Designing an antibody against a KTSC domain-containing protein

The target, a KTSC domain-containing protein: MAKRVKALELRSTDRDNFFNLYVSGSWKGLVETSKVGRKTNFRIHGAKRNFEDFTGTKKDFEAFAKERFSK

The starting antibody Fv, numbered sequentially along each chain: VH: EVQLVESGGGLVQPGGSLRLSCAASGFIFTKGPMHWVRQAPGKGLEWVAYIDAGTGDTYYADSVKGRFTISADTSKNTAYLQMNSLRAEDTAVYYCAREVADVERYPIRLEYWGQGTLVTVSS VL: DIQMTQSPSSLSASVGDRVTITCRASQSISNFLAWYQQKPGKAPKLLIYSASNLQSGVPSRFSGSRSGTDFTLTISSLQPEDFATYYCQQLYSNPWTFGQGTKVEIK

Co-folded model of the target and the binder:
Amino acid sequence: MAKRVKALELRSTDRDNFFNLYVSGSWKGLVETSKVGRKTNFRIHGAKRNFEDFTGTKKDFEAFAKERFSK
Amino acid sequence: EVQLVESGGGLVQPGGSLRLSCAASGFIFTKGPMHWVRQAPGKGLEWVAYIDAGTGDTYYADSVKGRFTISADTSKNTAYLQMNSLRAEDTAVYYCAREVADVERYPIRLEYWGQGTLVTVSS
Amino acid sequence: DIQMTQSPSSLSASVGDRVTITCRASQSISNFLAWYQQKPGKAPKLLIYSASNLQSGVPSRFSGSRSGTDFTLTISSLQPEDFATYYCQQLYSNPWTFGQGTKVEIK
Repeated sequence: MAKRVKALELRSTDRDNFFNLYVSGSWKGLVETSKVGRKTNFRIHGAKRNFEDFTGTKKDFEAFAKERFSK
Repeated sequence: EVQLVESGGGLVQPGGSLRLSCAASGFIFTKGPMHWVRQAPGKGLEWVAYIDAGTGDTYYADSVKGRFTISADTSKNTAYLQMNSLRAEDTAVYYCAREVADVERYPIRLEYWGQGTLVTVSS
Repeated sequence: DIQMTQSPSSLSASVGDRVTITCRASQSISNFLAWYQQKPGKAPKLLIYSASNLQSGVPSRFSGSRSGTDFTLTISSLQPEDFATYYCQQLYSNPWTFGQGTKVEIK
């Protein structure tokens, strides 16, 4: 039986550069985007003002997030 | 004032098709997903699908996947549910609902609902 | 899928009673839980979001709380207009799922 691979989603919010991150169907955090030169910074906000930054392309971020939150 | 108005419900035979519309106003259509939720007569609520018009992302309940297609026309602020291969168990009132996710409070809720449109699948 | 088990399925109470409805998630959903009120022939109306936040325009006699995967909706003093069916919903994981509902009848 083939295991279903769940999609990553960056779901729209009321603000243009903020998204709800879903990985494998579950909410993982609020993501804030900003420009850093020709790249994009993806800030994953956590509880109590903690955050984790990733700078790169959207495609690279999606690969990073899928691996980071796969479990 | 936020308004959601469903239309397109009616009587259809098993195996048939129907397209529902959800006309929206009072908010920026691309800043949050639209959902369809259904309720069979005398039963509880069942989530069906959503579309994020801002990103193009969609998601479907397993019970309708492959048979229903959700879409949106941002120029008309309207979400659609194309229902194919209809079955008796698809008989329900279909509501559209608006997901609100403001960054400053808490991310997600279905705050606004339409009045519903009845779909009856019967031979 | 995350199952939401709601109890009781129905209850009868008098005006002025304290009413408590519970909802249990089959796994952790953090605070991603909403409560809805639905009157006959009407769409659901959001009462509580994020487990404990009162929606604007909802009377303060309604409140929500969380203990782990157990969630509670409380009506502190039941009013005649509170006759309705109440649903919980998890918004943590796709597919989003509802409890089966609790019908509150006024004696």

All structures and binding effects described here were computed, not measured in a laboratory.

1. The first candidate had leucine in place of heavy Pro33, which grazed target Arg11 and Ser12, and tyrosine in place of light Phe32, which rested on target Trp27. Predicted affinity was far lower, and the starting antibody remained the working design. No reliable binding arrangement emerged. Losing proline's rigidity may have unsettled CDR-H1, though the two substitutions could not be separated.

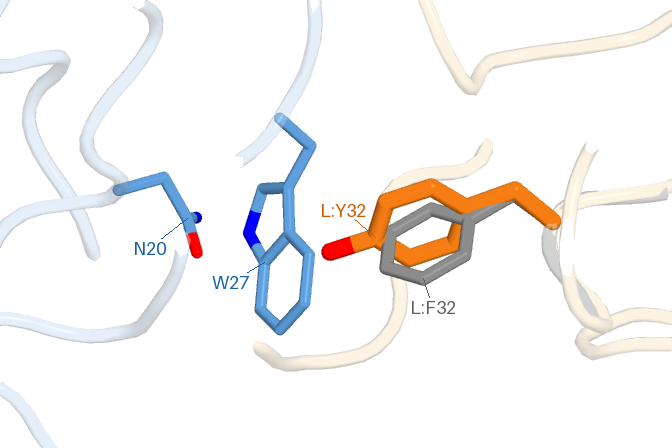
Tyrosine in place of light Phe32, overlaid on the earlier pose near target Asn20 and Trp27, with the old side chain gray, the new orange and the target blue. Throughout, dashed lines are the polar contacts of just the one model drawn; the text counts only contacts that most of the models share.

2. Isoleucine went in place of heavy Gly32, which brushed target Ser12 and Thr13, and leucine in place of light Asn94, whose backbone hydrogen-bonded to that of target Gly25. The predicted effect was strongly negative. The complex was too uncertain to assign contacts, but a branched side chain may not fit where glycine sat.

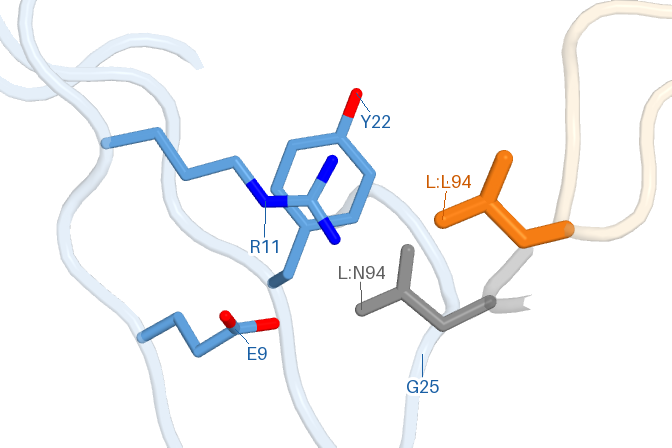
Leucine in place of light Asn94, with target Glu9, Arg11, Tyr22 and Gly25.

3. This candidate put histidine in place of heavy Gly32 and tyrosine in place of heavy His35, marginal neighbors of target Ser12 and Arg11 respectively. Predicted affinity was much lower, with no dependable pose. Both substitutions added bulk to CDR-H1, possibly crowding it.

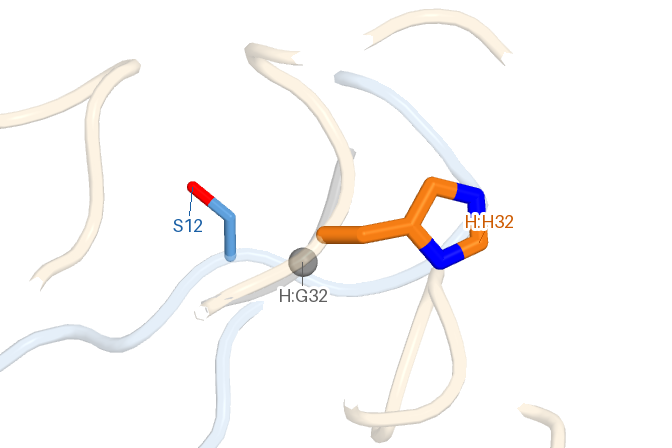
Histidine in place of heavy Gly32, overlaid on the earlier pose near target Ser12.

4. Next came leucine in place of heavy Gly32, near target Ser12, and threonine in place of light Asn94, the partner of target Gly25. The predicted effect was negative, and the placement uncertain. Threonine is polar like asparagine, but its branching might have altered the shape of CDR-L3.

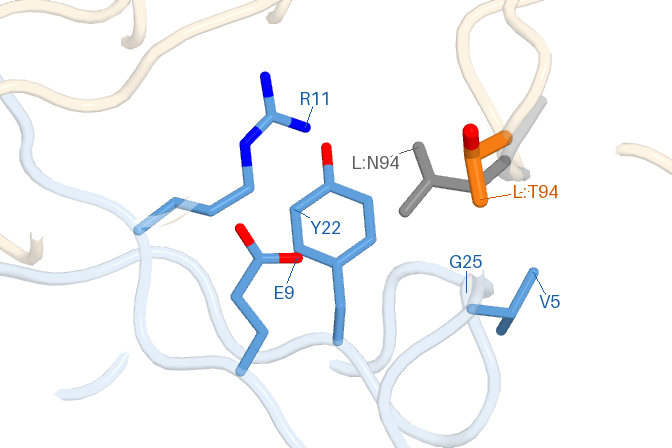
Threonine in place of light Asn94, with target Glu9, Arg11, Tyr22 and Gly25.

5. At the same two sites, threonine was tried in place of heavy Gly32 and isoleucine in place of light Asn94. Predicted affinity was lower, again without a trustworthy pose. Four different side chains at heavy 32 had now accompanied losses, suggesting a need for glycine's small size or flexibility, although none was tested alone.

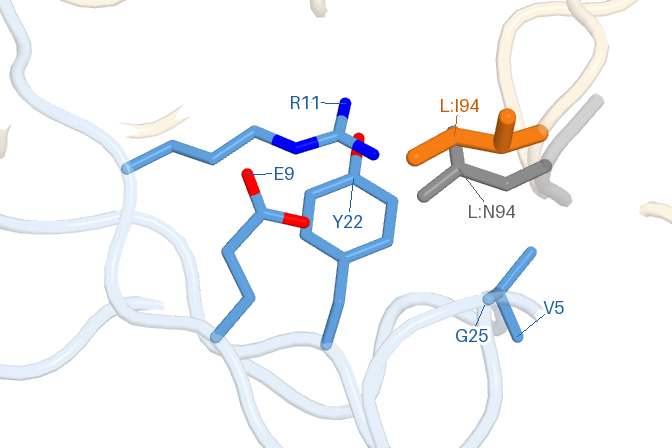
Isoleucine in place of light Asn94, with target Glu9, Arg11, Tyr22 and Gly25.

6. Tyrosine went in place of heavy Asp57, whose negative charge lay near target Glu9, and glycine in place of light Leu91, which skimmed target Tyr22. The predicted effect was positive, and this became the working design. Heavy Tyr57 lay against target Glu9 and Leu10, while the light Gly91 backbone hydrogen-bonded to Tyr22. Exchanging charge repulsion for ring contact plausibly contributed.

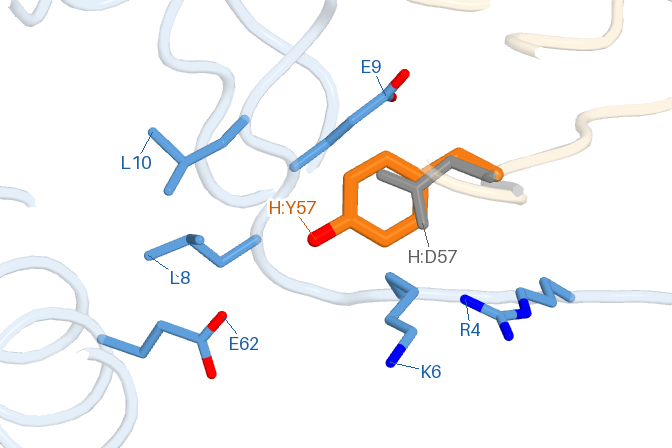
Tyrosine in place of heavy Asp57, with target residues including Leu8, Glu9 and Leu10.

7. The candidate carried leucine in place of heavy Val103, which nestled against target Arg15, Phe18 and Leu30, and threonine in place of light Asn94, still bonded to target Gly25. Predicted affinity came out lower, and the pose was unresolved. Leucine may have overfilled a snug site, but the threonine had also featured in an earlier loss.

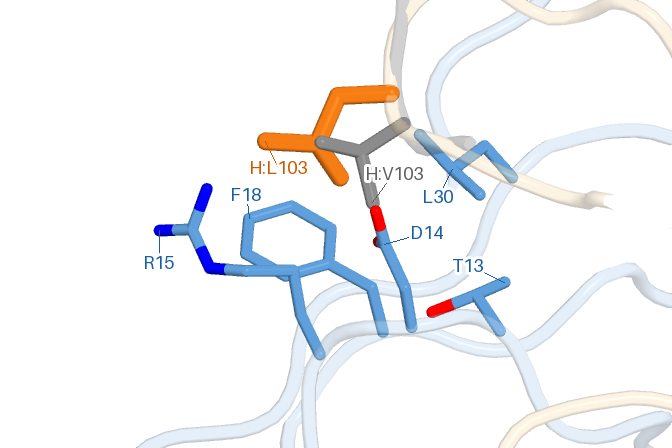
Leucine in place of heavy Val103, with target Arg15, Phe18 and Leu30.

8. Arginine was placed in place of heavy Lys31, which touched target Asp14 and formed a salt bridge with Asp16, and asparagine in place of heavy Tyr106, which had no consistent contact. Predicted affinity was higher, so both entered the working design. Arginine kept lysine's contacts, and asparagine only grazed target Asn20, Trp27 and Leu30. New hydrogen bonds joined heavy Tyr50 to target Arg11 and light Tyr92 to the target Trp27 backbone, perhaps reflecting better overall seating.

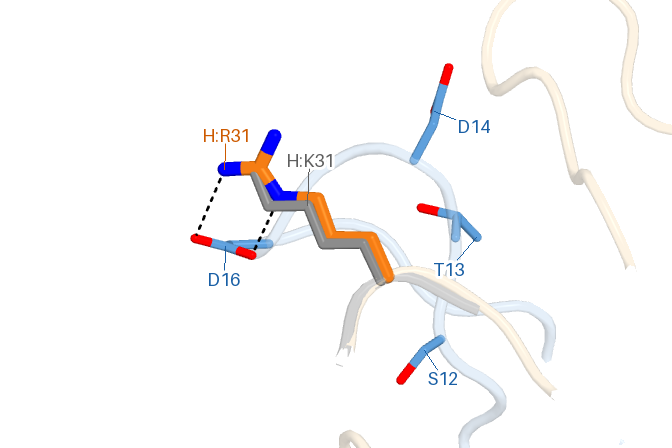
Arginine in place of heavy Lys31, with target Asp14 and Asp16.

9. Serine went in place of heavy Asp52, which sat near target Glu9 and hydrogen-bonded to both the side chain and backbone of Ser12. Arginine went in place of light Asn94, opposite target Gly25. The predicted effect was severely negative, leaving no credible pose. Aspartate's hold on Ser12 may have outweighed its repulsion from Glu9, though the arginine could also have been responsible.

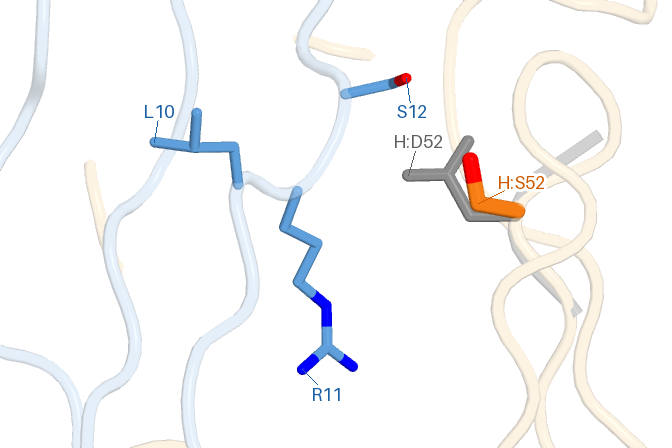
Serine in place of heavy Asp52, overlaid on the earlier pose near target Leu10, Arg11 and Ser12.

10. This candidate had isoleucine in place of heavy Asn106, at the fringe of target Trp27, and methionine in place of light Tyr92, which leaned on Trp27 and hydrogen-bonded to its backbone. Predicted affinity was essentially unchanged, and the working design stood. Methionine kept only the bond between backbones, and light Ser93 lost some contacts, but isoleucine now pressed on Trp27. Gains and losses may have cancelled.

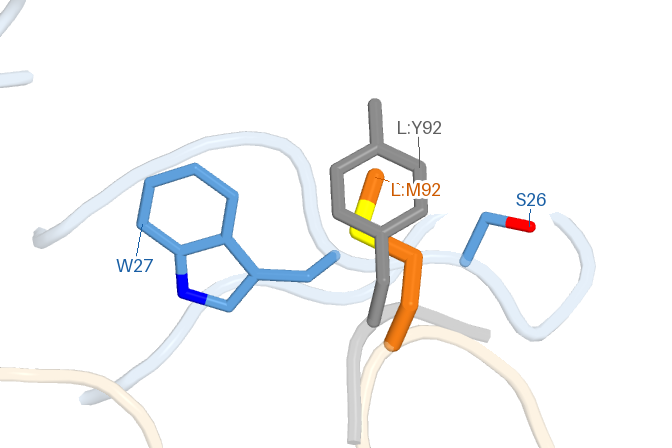
Methionine in place of light Tyr92, with target Ser26 and Trp27.

11. Proline was tried in place of heavy Tyr50, which touched and hydrogen-bonded to target Glu9 and Arg11, with asparagine in place of light Tyr92, beside target Trp27. Predicted affinity was far lower. Proline made no lasting contact, asparagine kept only the backbone bond, and the salt bridge from heavy Glu99 to target Arg11 vanished. A few new contacts formed nearby, but apparently could not replace the hold on Arg11.

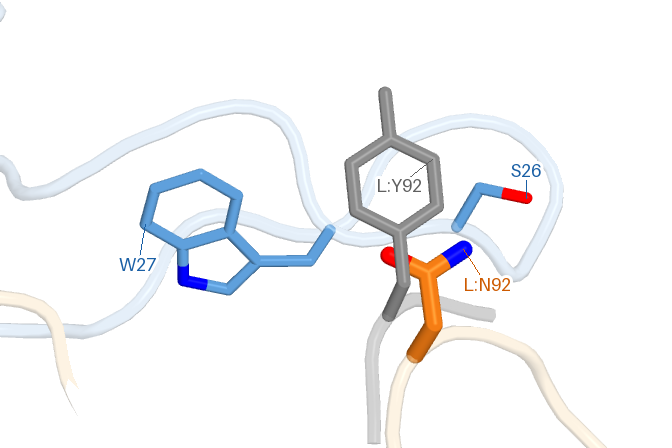
Asparagine in place of light Tyr92, with target Ser26 and Trp27.

12. Leucine returned in place of light Gly91, whose backbone bonded to target Tyr22, and histidine went in place of light Trp96, which brushed target Arg11 and Tyr22. The predicted effect was positive, and both were carried forward. Leucine kept the Tyr22 bond, which therefore did not require glycine. Histidine hydrogen-bonded to Arg11, while light Ser93 lost its bond to target Gly25. The smaller ring, able to accept a hydrogen bond, probably suited arginine better.

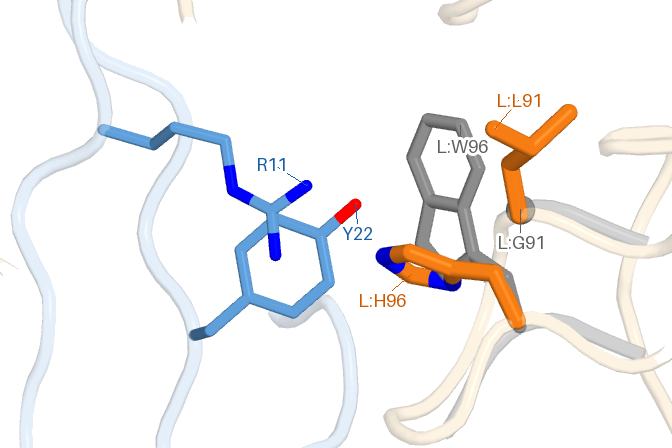
Histidine in place of light Trp96 and leucine in place of light Gly91, with target Arg11 and Tyr22.

13. The substitutions were asparagine in place of heavy Arg31, which engaged target Asp14 and Asp16, and valine in place of heavy Ile108, which rested on target Asn20 and Tyr22. Predicted affinity was much lower. Asparagine retained the Asp14 contacts but lost the Asp16 salt bridge, and the shorter valine scarcely reached its partners. Both charge pairing and close packing likely mattered.

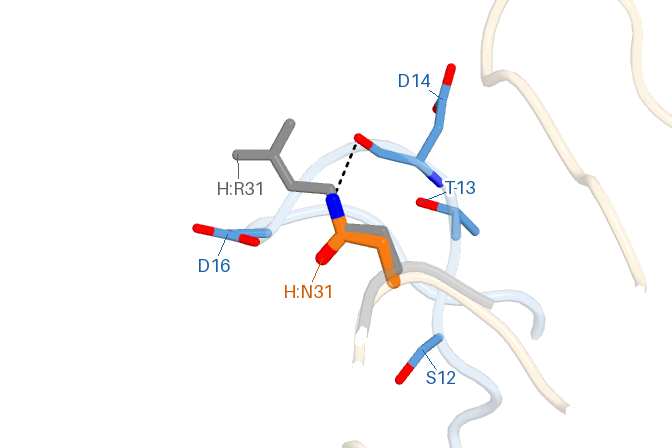
Asparagine in place of heavy Arg31, with target Asp14 and Asp16.

14. Alanine went in place of heavy Tyr50, the partner of target Glu9 and Arg11, and leucine in place of heavy Ile108, against target Asn20 and Tyr22. A large negative effect was predicted, with no settled pose. Alanine lacked tyrosine's ring and hydroxyl, and leucine's different branching may have fitted poorly.

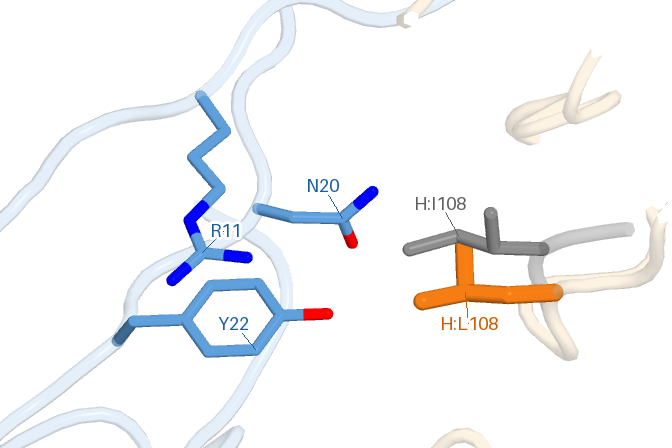
Leucine in place of heavy Ile108, with target Arg11, Asn20 and Tyr22.

15. This candidate put histidine in place of heavy Asp52, bonded to target Ser12 near Glu9, and lysine in place of heavy Asp102, close to the like-charged target Asp14. Predicted affinity was far lower. Lysine touched Asp14 without a salt bridge, and histidine kept only the bond to the Ser12 side chain. Contacts shifted elsewhere, with heavy Arg31 no longer resting on Asp14. Removing two repulsions apparently did not offset the disturbed fit.

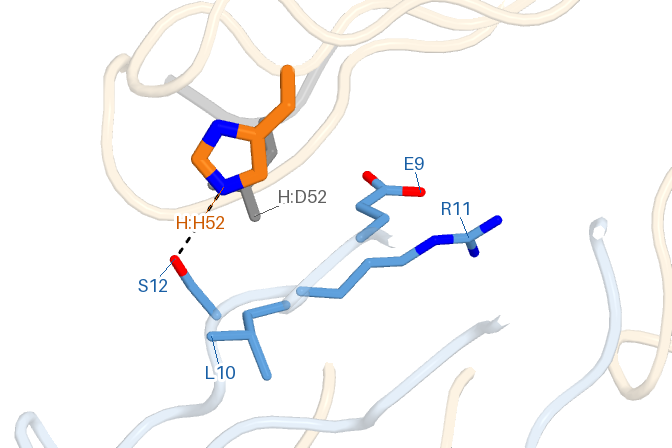
Histidine in place of heavy Asp52, with target Glu9, Arg11 and Ser12.

16. Serine was tried in place of heavy Thr30, which grazed target Ser12, and asparagine in place of heavy Tyr57, which lay on target Glu9. The predicted effect was negative. The serine backbone gained a bond to Ser12 and asparagine still touched Glu9, so the contacts did not explain the loss. Tyrosine's broader surface may have mattered.

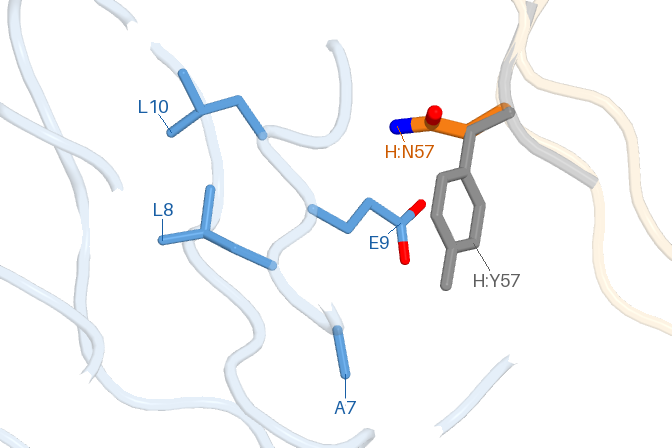
Asparagine in place of heavy Tyr57, with target Ala7 through Leu10.

17. Asparagine again went in place of heavy Tyr57, beside target Glu9, now with valine in place of heavy Ala101, which touched target Thr13 and bonded backbone to backbone with Asp14. Predicted affinity was sharply lower. The Glu9 and Thr13 contacts survived and light Asn94 gained a bond to target Arg11, but the Asp14 bond disappeared and heavy Ile108 left target Asn20. Valine's bulk may have displaced CDR-H3.

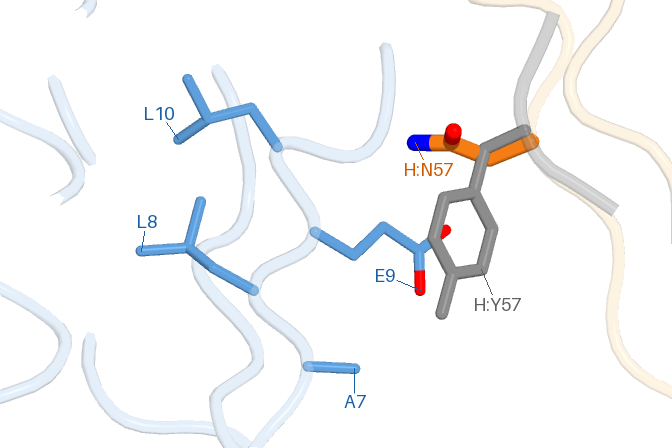
Asparagine in place of heavy Tyr57, near target Leu8, Glu9 and Leu10.

18. Phenylalanine went in place of heavy Tyr50, bonded to target Glu9 and Arg11, and arginine in place of light Ser93, bonded to target Ser26. The predicted effect was negative. Phenylalanine kept only its packing on Arg11. Arginine held Ser26 and reached the target Ser24 backbone, while light Asn94 bonded to Glu9 and Arg11. The loss despite these gains suggested that tyrosine's hydroxyl mattered.

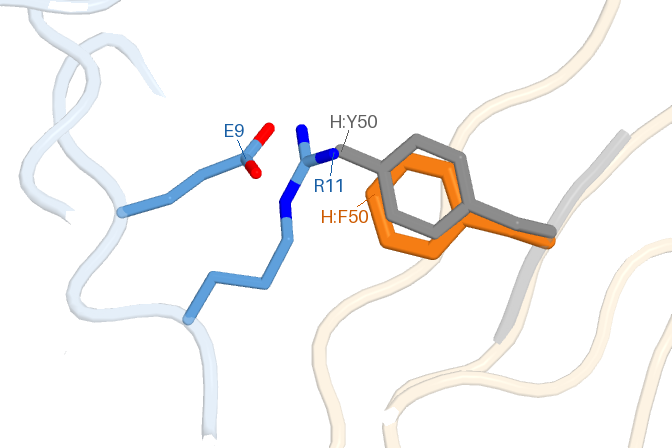
Phenylalanine in place of heavy Tyr50, with target Glu9 and Arg11.

Candidate 12 was the best overall, with far higher predicted affinity than the start and a moderately confident modelled interface. It differed by heavy Arg31, Tyr57 and Asn106 and light His96.

Its sequence: VH: EVQLVESGGGLVQPGGSLRLSCAASGFIFTRGPMHWVRQAPGKGLEWVAYIDAGTGYTYYADSVKGRFTISADTSKNTAYLQMNSLRAEDTAVYYCAREVADVERNPIRLEYWGQGTLVTVSS VL: DIQMTQSPSSLSASVGDRVTITCRASQSISNFLAWYQQKPGKAPKLLIYSASNLQSGVPSRFSGSRSGTDFTLTISSLQPEDFATYYCQQLYSNPHTFGQGTKVEIK

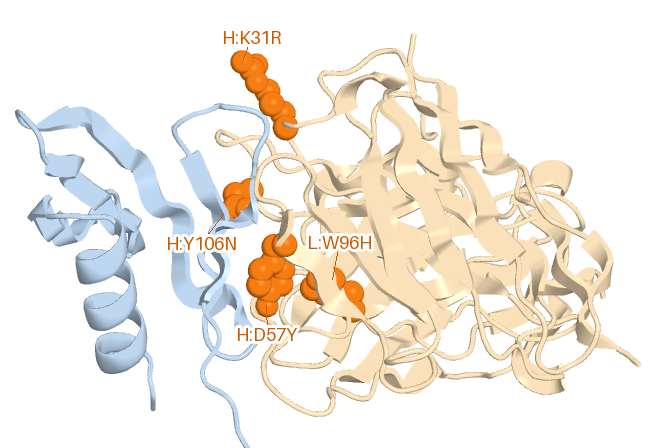
The final complex, with the target pale blue, the binder pale orange and side chains differing from the start as orange spheres.

Substitutions always came in pairs, so preferences at single positions remained inferences. Around target Glu9 and Arg11, the predictions favored tyrosines at heavy 50 and 57, an acid at heavy 99 and a hydrogen-bonding histidine at light 96. They favored aspartate at heavy 52 for target Ser12, and a positive side chain at heavy 31 for target Asp16.

Along CDR-H3, the favored side chains were nonpolar and closely sized: alanine at heavy 101 by target Thr13, valine at 103 by Arg15 and Phe18, and isoleucine at 108 by Asn20 and Tyr22. Light Phe32 and Tyr92 covered target Trp27, while the backbones of light 91, 92 and 94 supplied hydrogen bonds. The predictions argued against adding bulk at heavy Gly32, replacing light Asn94, placing an acid at heavy 57, or giving up established hydrogen bonds simply to remove a charge repulsion.